The site on this target mixes greasy and charged surface at close quarters. An exposed tryptophan sits among phenylalanines, with a lysine on one side, acidic residues on another, and strand and loop backbone that needs hydrogen-bonding partners. A binder has to cover the aromatics, answer the charges and still fit closely enough to reach the backbone. The target is a DUF192 domain-containing protein from the Microgenomates group, and the binder is a nanobody. Structures and outcomes alike are computed, not measured: each verdict is a prediction of binding, based on how a model scored the interface.

Target sequence: MGRETSVVRVGQKVIEVEVARTQQEHERGLSKRMKLPPENGMFFVFTDRGQYSFWMKDMMFPLDFIWIDGDKVVEITQDVPFPETGKNITTVTPAMPIDKVIEVNGGFINSANIHIGDKFEVLN

Starting nanobody sequence: EVQLVESGGGLVQAGGSLGLSCSASGLTVSKYIMGWYRQAPGKQREFVARIFHDGTINYADTVKGRFTISRDNAKNTVYLQMNSLKPEDTAVYYCSSFAYGSLEYWGQGTLVTVSS

Predicted complex (target, then binder):
């Protein structure tokens, strides 16, 4: 299972990420994983700006979403719940067009002090 | 090119039933989330029902027990059976679809009018 990895910075926070560029890689996401290590994330990269949709199906922990357009955070979605028996499965779509998104553990945005307007850059 | 085409809309009396269809091309319905949304005049579009790749189904609370989403993979078609219709169900009904980390695709809609 060869997987592209990278290191990114959002505001002042460094995140180690697995990178998903193709639709096939997008579809693999984080589903069915038992955990995501602290300071780790999944980084989705899109060729075109748009409002790309995600879901929490088969997720086993909550996620935060950091929505990026160019080199800036333009939107954040925090504490998206993973599925519970008897409840609808959450889907997530940004309100703004974006070209990148980072999925991290739920609570990460708050603990890392990440805000809309923060700079985004790829370090390696 | 992805196309979603809704059909089956029309005029029905309160308490009646109506079945909607969404025919898909350019995508395989068994690989995508397929959903129904509706928009009444002057209101925001609202979620109605959704079926996931593995057959898991979600409904809006306002339609639970009255509406049933289903799909026929061989015909690449998704259905919405609407029973016990009420005037407040009057809306344009839209079929939608997306894969994980993809754009959402939308049909042009089919009008359902429920008369009192």
């Amino acid at each position: 299972m060869g997987r592209e990895t990278s290191v990114v910075r959002v505001g002042q926070k460094v995140i180690e990420v697995e990178v998903a560029r193709t639709q096939q890689e997008h579809e693999r996401g984080l589903s069915k994983r038992m955990k995501l290590p602290p300071e780790n994330g999944m980084f989705f990269v899109f060729t075109d700006r748009g409002q790309y949709s995600f879901w929490m199906k088969d997720m086993m922990f909550p996620l935060d979403f950091i929505w990026i357009d160019g080199d800036k955070v333009v939107e954040i979605t925090q504490d998206v719940p993973f599925p519970e028996t008897g409840k609808n499965i959450t889907t997530v779509t940004p309100a703004m067009p974006i070209d990148k998104v980072i999925e991290v553990n739920g609570g990460f945005i708050n603990s890392a002090n990440i805000h809309i307007g923060d700079k985004f850059e790829v370090l390696n | 090119e992805v196309q979603l085409v809704e059909s089956g809309g029309g005029l029905v009396q309160a308490g009646g039933s109506l079945g909607l269809s969404c025919s898909a091309s350019g995508l395989t319905v068994s690989k995508y989330i397929m959903g129904w949304y509706r928009q009444a005049p002057g209101k925001q579009r609202e979620f109605v029902a959704r079926i996931f790749h593995d057959g898991t189904i979600n409904y809006a609370d306002t339609v639970k027990g009255r509406f049933t989403i289903s799909r026929d993979n061989a015909k690449n078609t998704v259905y919405l059976q609407m029973n016990s219709l009420k005037p407040e169900d009057t809306a344009v009904y839209y079929c939608s679809s997306f894969a994980y980390g993809s754009l959402e695709y939308w049909g042009q809609g089919t009008l359902v009018t429920v008369s009192s």

Residues are numbered sequentially along each chain, so nanobody positions do not follow an antibody numbering scheme.

In the starting model, CDR2 and CDR3 did most of the work. The binder's Phe52 and Phe98 covered the target's Trp55, Asp54 paired with the target's Lys57, and Tyr100 reached the target's Glu103. The backbone of Gly101 and Ser102 hydrogen-bonded with the target's Ser53. CDR1 contributed Ile33, also against Trp55.

## Ile33→Leu

Ile33, in CDR1, packed on the target's Trp55. This mutation exchanged one branched aliphatic side chain for another of the same size. The variant was predicted to improve binding and became the running best. Leu33 still packed on Trp55, while the side chain of the binder's Arg50 gained a hydrogen bond to the backbone of the target's Ile89. The changed branching may simply have suited the tryptophan better.

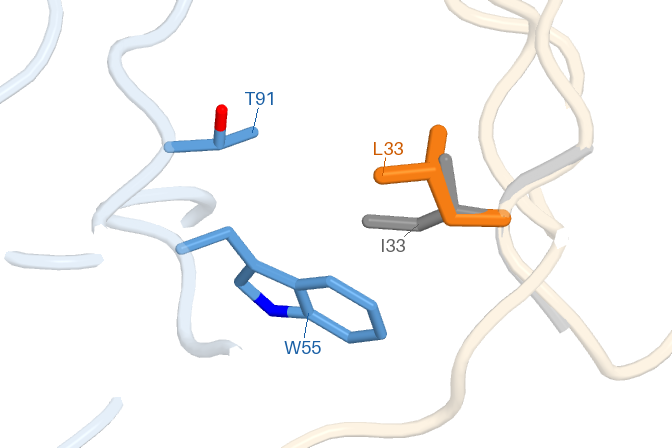
Ile33→Leu in close-up, with the old side chain gray, the new one orange and the target's Trp55 and Thr91 blue. Here and below, any dashes link polar atoms that lie close in one sampled model; the text follows the consensus of the predictions, so the two can differ.

## Asn58→Glu/Ser102→Ala

Asn58, in CDR2, packed on the target's Asn88, and its side chain hydrogen-bonded to the backbone of Ile89. Ser102, in CDR3, paired with the target's Ser53 through backbone alone. Together the two mutations were predicted to impair binding severely, so the running best stood. Both residues kept their hydrogen bonds, but backbone hydrogen bonds from the neighboring Tyr59 and Gly101 to the target's Asn88 and His26 were lost. The contacts do not show which mutation was responsible.

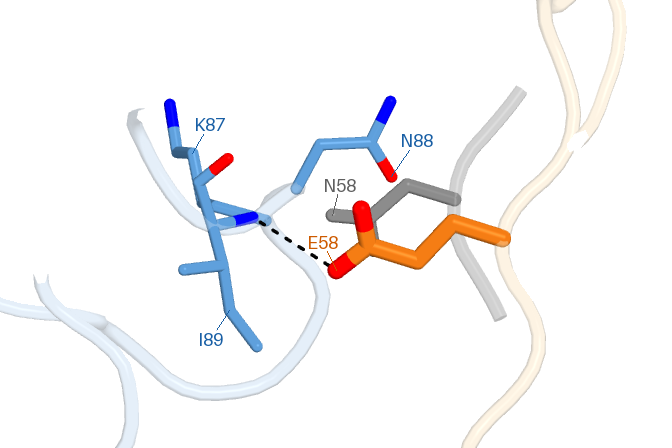
Asn58→Glu beside the target's Lys87, Asn88 and Ile89.

## Phe98→Tyr/Gly101→Ile

Both positions are in CDR3. Phe98 packed on the target's Ser53, Phe54, Trp55 and Thr91; Gly101 used its backbone to hydrogen-bond with His26 and Ser53. The pair was predicted to impair binding by a wide margin, and the running best was unchanged. The model gave no reliable placement, so new contacts cannot be read. A bulky side chain in place of glycine may have crowded the site, though the added tyrosine hydroxyl could also have mattered.

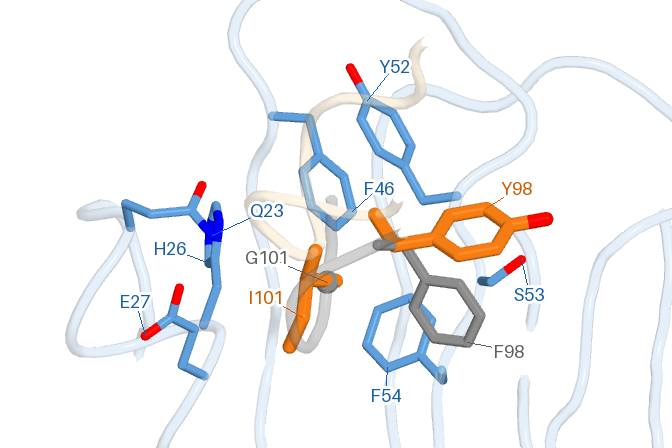
Phe98→Tyr and Gly101→Ile near the target's His26, Phe46, Ser53 and Phe54.

## Gly101→Lys

Here Gly101 changed alone, exchanging no side chain at all for a long, positively charged one. The glycine's backbone still bonded to the target's His26 and Ser53 in the running best. This variant, too, was predicted to impair binding greatly and was dropped. Its pose was unreliable, but added bulk and charge where the two backbones run close together is a plausible cause.

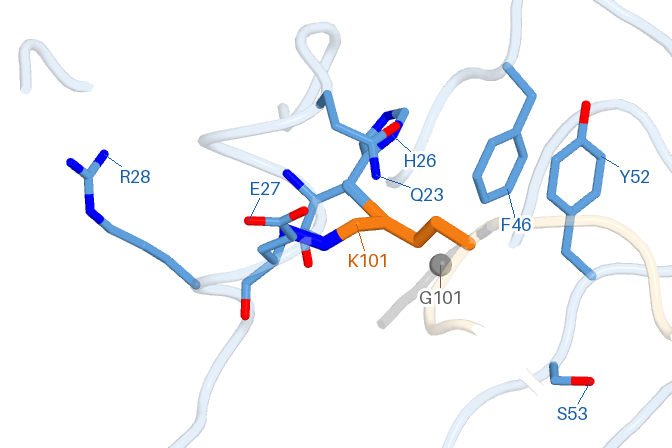
Gly101→Lys near the target's Gln23, His26, Glu27 and Ser53.

## Phe52→Thr/Ala99→Val

Phe52, in CDR2, packed on the target's Trp55, Lys57 and Ile89. Ala99, in CDR3, made only marginal contact with Gln23, Glu27, Ser53 and Trp55. Changing both was predicted to impair binding strongly, and neither mutation was kept. No dependable contacts emerged. Loss of the aromatic ring facing Trp55 is the likelier reason, but valine's share cannot be separated out.

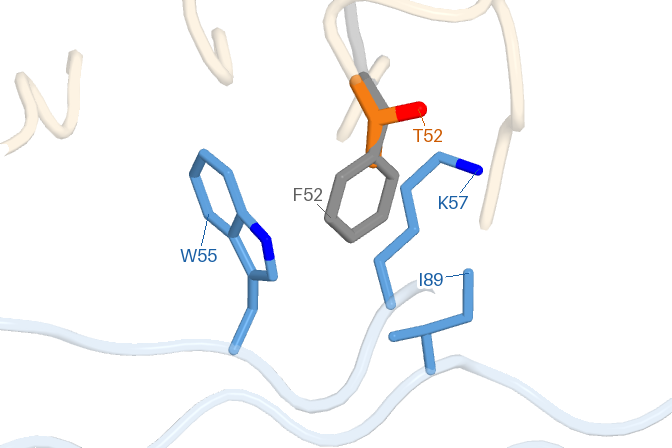
Phe52→Thr, with the variant laid onto the earlier design's pose, near the target's Trp55, Lys57 and Ile89.

## Gly101→Leu/Leu103→Phe

Gly101 held its backbone bonds to the target's His26 and Ser53, while Leu103, also in CDR3, packed on Gly50 and Tyr52. Both were replaced by larger hydrophobic residues. The variant was predicted to impair binding, again by a large margin, and the running best remained in place. With no trustworthy pose, the best inference is that the extra bulk did not fit, at one position or both.

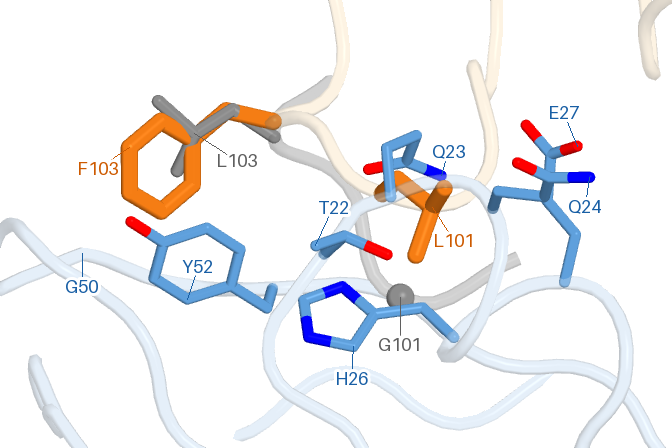
Gly101→Leu and Leu103→Phe, with the variant laid onto the earlier design's pose, near the target's His26, Gly50 and Tyr52.

## Lys31→Arg

Lys31 lies in CDR1 and had no lasting contact with the target. The mutation kept its positive charge. Predicted binding was essentially unchanged, and the running best was retained. Arg31 made no lasting contact either, which fits a conservative change away from the interface.

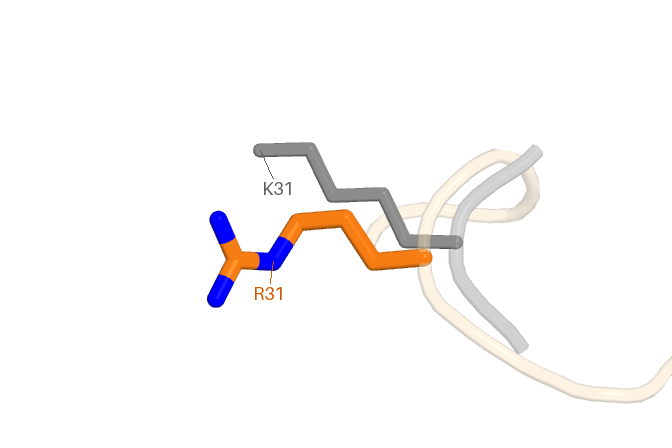
Lys31→Arg, with no target residue close enough to be drawn.

## Leu33→Trp

Leu33 packed on the target's Trp55, and this mutation put a much larger aromatic side chain in its place. The variant was predicted to impair binding severely and was set aside. Trp33 touched more of the target, namely Ser53, Phe54, Trp55 and Thr91, yet the whole pose shifted. Arg50 lost its hydrogen bond to the backbone of Ile89, and Phe52 lost its packing on Lys57. Tryptophan was probably too large to be accommodated without disturbing its neighbors.

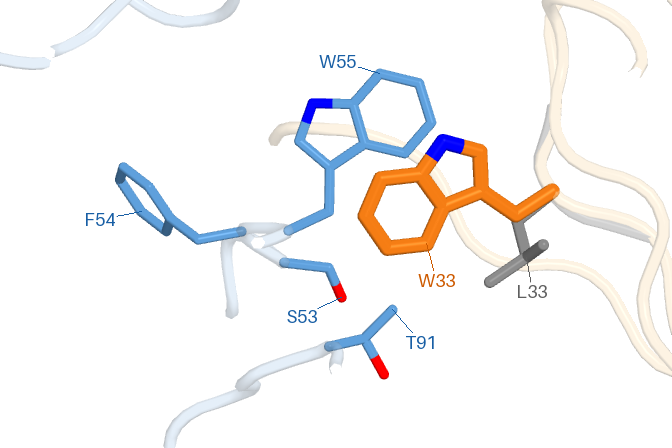
Leu33→Trp, with the old binder laid onto the new pose, near the target's Ser53, Phe54, Trp55 and Thr91.

## Arg50→Phe/Phe52→Tyr

In CDR2, Arg50 packed on the target's Thr91 and its side chain hydrogen-bonded to the backbone of Ile89. Phe52 covered Trp55, Lys57 and Ile89. This double variant was predicted to impair binding by a large margin, leaving the running best as it was. The new contacts were not resolved. Phenylalanine cannot make arginine's side-chain hydrogen bond, which may explain part of the result; the tyrosine's effect is unknown.

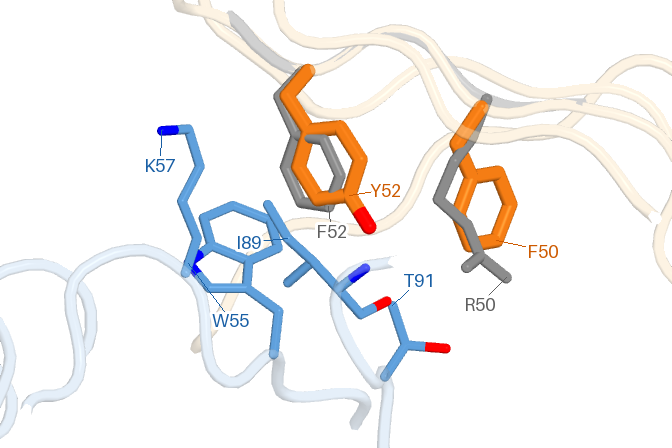
Arg50→Phe and Phe52→Tyr, with the variant laid onto the earlier design's pose, near the target's Trp55, Lys57, Ile89 and Thr91.

## Gly101→Glu

Gly101 was changed alone again, this time to an acidic residue. In the running best its backbone bonded to the target's His26 and Ser53. The variant was predicted to impair binding greatly and went no further. Although the pose was unreliable, lysine had fared just as poorly here, so side-chain size looks a better explanation than the sign of the charge.

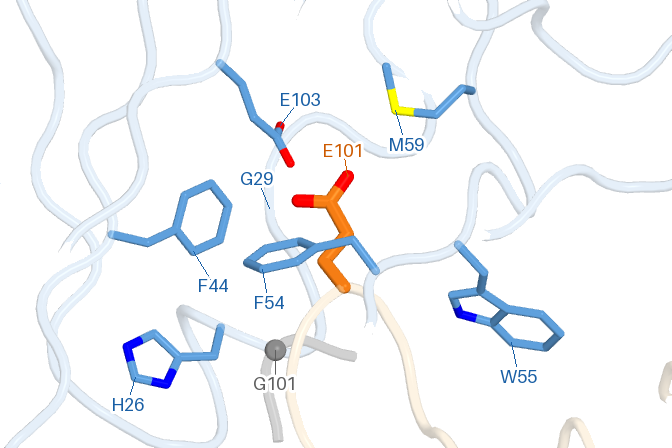
Gly101→Glu near the target's His26, Phe44, Phe54 and Glu103.

## Phe52→Trp/Asp54→Leu

Phe52 packed on the target's Trp55, Lys57 and Ile89, and nearby Asp54 formed a salt bridge with Lys57. One mutation enlarged the aromatic; the other removed the acid. Together they were predicted to impair binding severely, and neither was adopted. No confident contacts were available. Leucine cannot pair with the lysine's charge, a likely contributor, but the larger ring may have been harmful too.

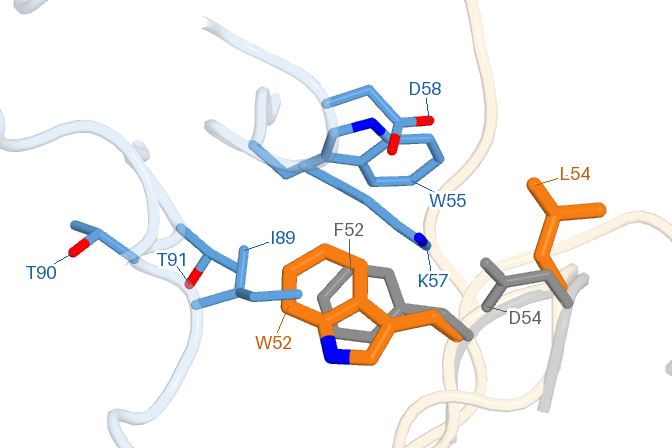
Phe52→Trp and Asp54→Leu, with the variant laid onto the earlier design's pose, near the target's Trp55, Lys57 and Ile89.

## Asp54→Ser/Ser102→Arg

Asp54 again supplied the salt bridge to the target's Lys57, and Ser102 its backbone pairing with Ser53. The variant was predicted to impair binding strongly, so the running best carried on. The model did not settle on a pose. Serine is polar but uncharged and cannot replace the salt bridge; the bulky, charged arginine in CDR3 may have added its own penalty.

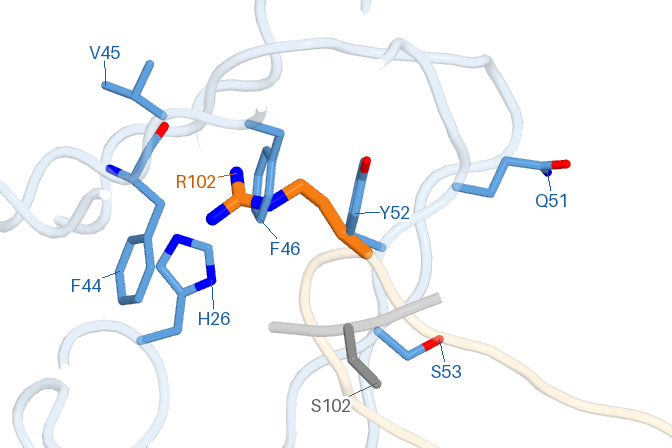
Ser102→Arg, with the variant laid onto the earlier design's pose, near the target's His26, Phe46, Tyr52 and Ser53.

## Tyr59→Gln/Tyr100→Arg

Tyr59, in CDR2, bonded to the target's Asn88 through its backbone. In CDR3, Tyr100 packed on Glu27, Phe44, Phe54 and Trp55, bonded to Gln23 through its backbone, and hydrogen-bonded to Glu103 through its side chain. The double variant was predicted to improve binding and became the new running best. Gln59 kept the backbone bond. Arg100 formed a salt bridge with Glu103 and still packed on Phe54 and Trp55, though Gly101 lost its bond to His26. The new charge pairing is a plausible reason, but the two mutations were not tested apart.

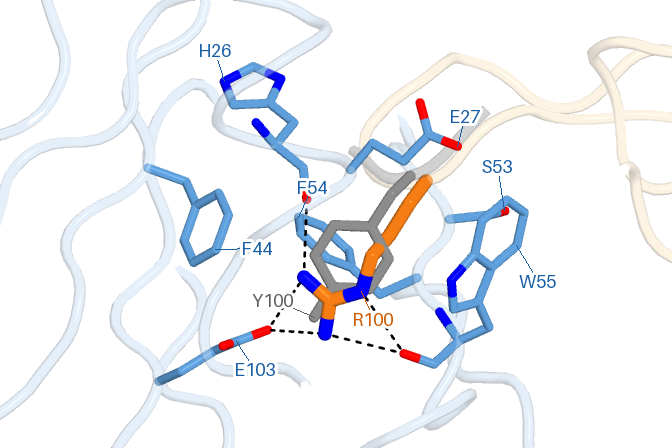
Tyr100→Arg near the target's Glu27, Phe54, Trp55 and Glu103.

## Leu33→Phe/Asp54→Ala

Leu33 packed on the target's Trp55, and Asp54 held its salt bridge with Lys57. Replacing both was predicted to impair binding severely, and the running best did not change. The resulting contacts were uncertain. Alanine removed the charge partner for Lys57, and phenylalanine added bulk at position 33; either could have contributed.

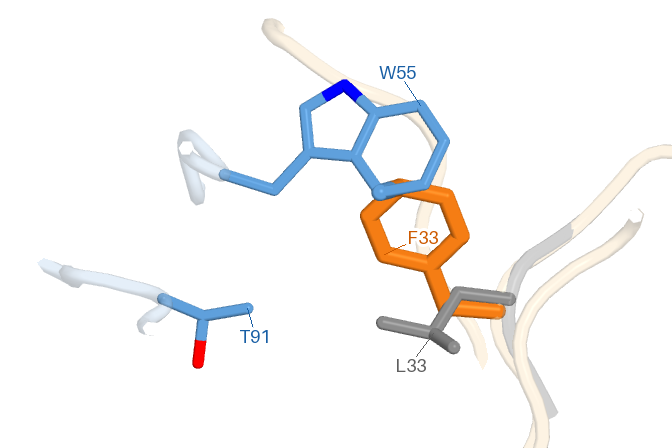
Leu33→Phe near the target's Trp55 and Thr91.

## Phe52→Asn

Phe52 was now changed on its own, from an aromatic covering the target's Trp55, Lys57 and Ile89 to a small polar residue. The variant was predicted to impair binding by a large margin and was not carried forward. Its pose could not be trusted, but asparagine offers far less hydrophobic surface to Trp55 and Ile89, which probably explains much of the drop.

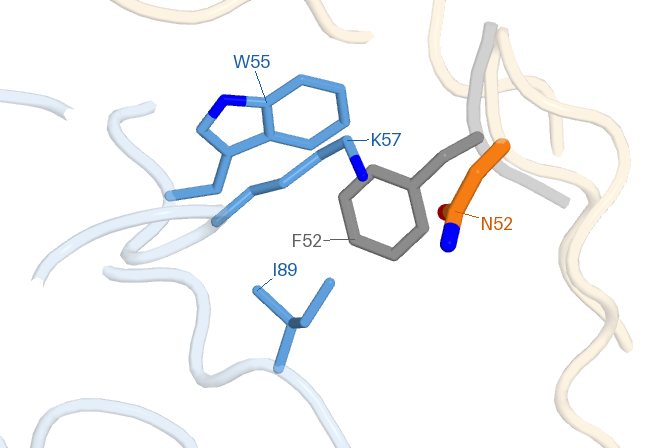
Phe52→Asn near the target's Trp55, Lys57 and Ile89.

## His53→Asn/Arg100→Phe

His53, in CDR2, packed on the target's Trp55 and Lys57. Arg100 combined its salt bridge to Glu103 with packing on His26, Glu27, Phe54 and Trp55. The variant was predicted to impair binding greatly, and both original residues stayed. Asn53 had little contact left with Trp55. Phe100 packed well, even adding Phe44, but could not pair with Glu103. That lost charge pairing may weigh most, though His53 changed as well.

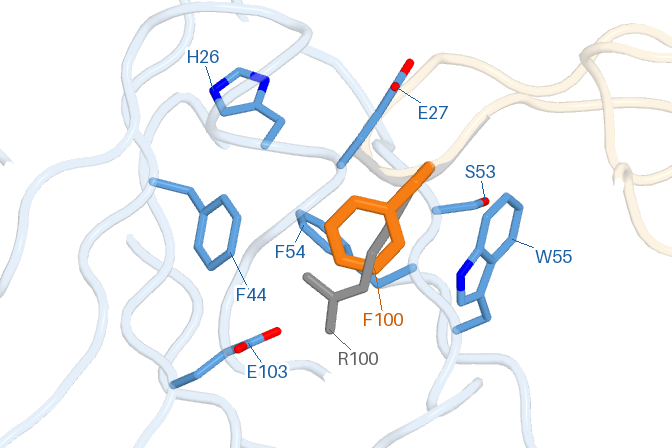
Arg100→Phe near the target's Glu27, Phe44, Phe54, Trp55 and Glu103.

## Gly101→Ile

In the running best, Gly101 still paired with the target's Ser53, backbone to backbone. Isoleucine was now tried there alone. The variant was predicted to impair binding severely and was rejected. This time the contacts were resolved: Ile101 packed on His26, Phe44, Phe46 and Phe54, but the pairing with Ser53 disappeared, as did Arg100's salt bridge with Glu103. The side chain apparently gained greasy contacts at the expense of better-placed polar ones.

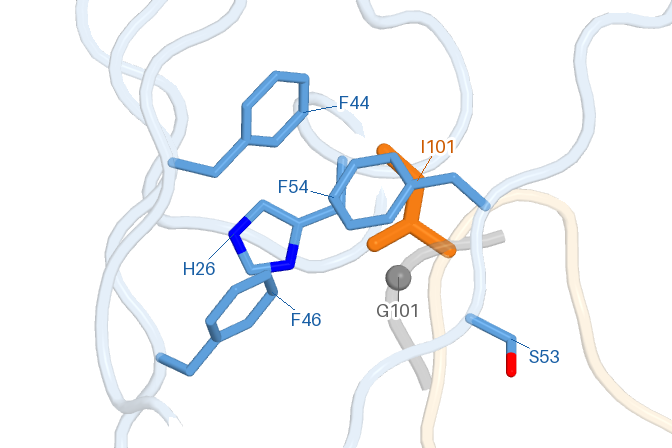
Gly101→Ile near the target's His26, Phe44, Phe46, Ser53 and Phe54.

## Phe98→Arg/Leu103→Val

Phe98 packed on the target's Ser53, Phe54, Trp55 and Thr91, and Leu103 on Gly50 and Tyr52. The variant was predicted to impair binding, plainly but less drastically than many others, and the running best held. Arg98 kept only Ser53 and Trp55, Val103 kept Tyr52, and His53 lost its packing on Trp55 and Lys57. Swapping an aromatic for a charged side chain over a greasy patch is a likely cause, with valine's part unresolved.

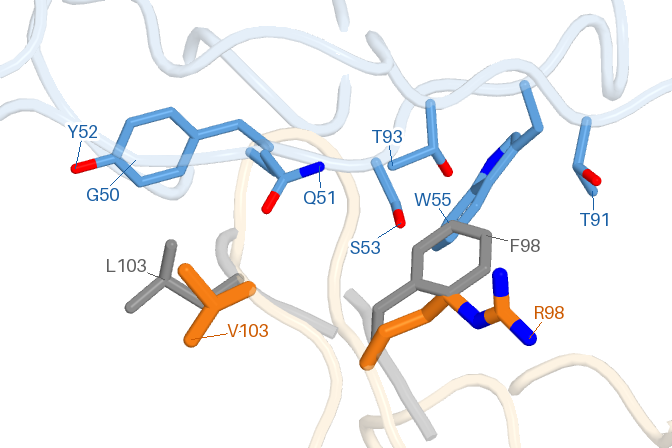
Phe98→Arg and Leu103→Val near the target's Tyr52, Ser53, Trp55 and Thr91.

## Ala99→Leu/Leu103→Val

Ala99 made slight contact with the target's Gln23, Ser53 and Trp55, while Leu103 packed on Gly50 and Tyr52. This variant was predicted to improve binding and replaced the running best. Leu99 packed on Gln23 and Glu27, Val103 kept Tyr52, and His53 lost its packing on Trp55. The larger side chain at 99 probably helped by filling space, although the pair was not separated. Valine at 103 was at least compatible with a gain.

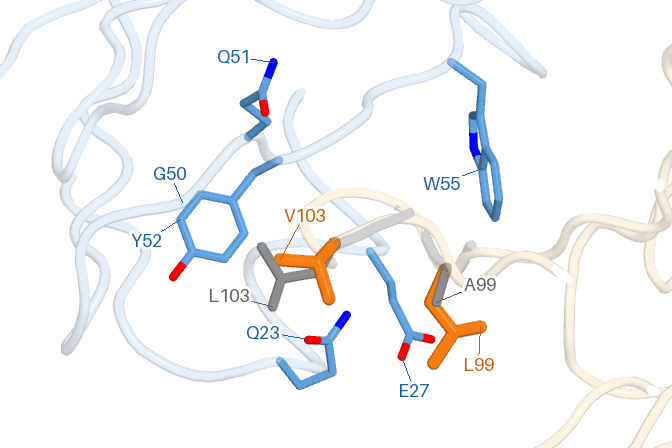
Ala99→Leu and Leu103→Val near the target's Gln23, Glu27, Tyr52 and Trp55.

## The design that emerged

The last variant was the overall best, predicted to bind far better than the starting nanobody. It carries Ile33→Leu, Tyr59→Gln, Ala99→Leu, Tyr100→Arg and Leu103→Val.

Final nanobody sequence: EVQLVESGGGLVQAGGSLGLSCSASGLTVSKYLMGWYRQAPGKQREFVARIFHDGTINQADTVKGRFTISRDNAKNTVYLQMNSLKPEDTAVYYCSSFLRGSVEYWGQGTLVTVSS

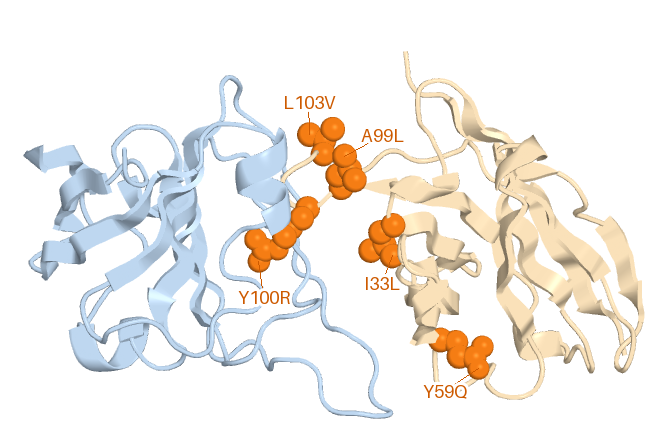
The whole final complex, with the target pale blue, the binder pale orange and the side chains that differ from the start shown as orange spheres.

## What this target wants from a binder

The predictions favor an aromatic-covering surface built around the target's Trp55. Position 52 should stay phenylalanine: asparagine alone failed, and threonine, tyrosine and tryptophan failed in combinations. Phenylalanine also looks best at 98, though its replacements were never tested alone. At 33, a medium-sized aliphatic is favored, leucine over isoleucine; tryptophan was too much, and phenylalanine failed alongside another change.

Charge should be matched at the edges. An acid at 54 faces the target's Lys57, and every variant without it did badly, always with a second mutation present. Arginine at 100 faces Glu103 and is favored over tyrosine or phenylalanine, with the same caution. Arginine at 50 offers a side-chain hydrogen bond to the backbone of Ile89 and is worth keeping.

Position 101 carries the clearest warning. Keep glycine: lysine, glutamate and isoleucine each failed alone, whatever their chemistry, so the backbone pairing with Ser53 seems to leave no room for a side chain. Serine at 102 and asparagine at 58 are also safer left alone, on thinner evidence. Leucine at 99 with valine at 103 is the favored pairing, but which of the two matters more remains open.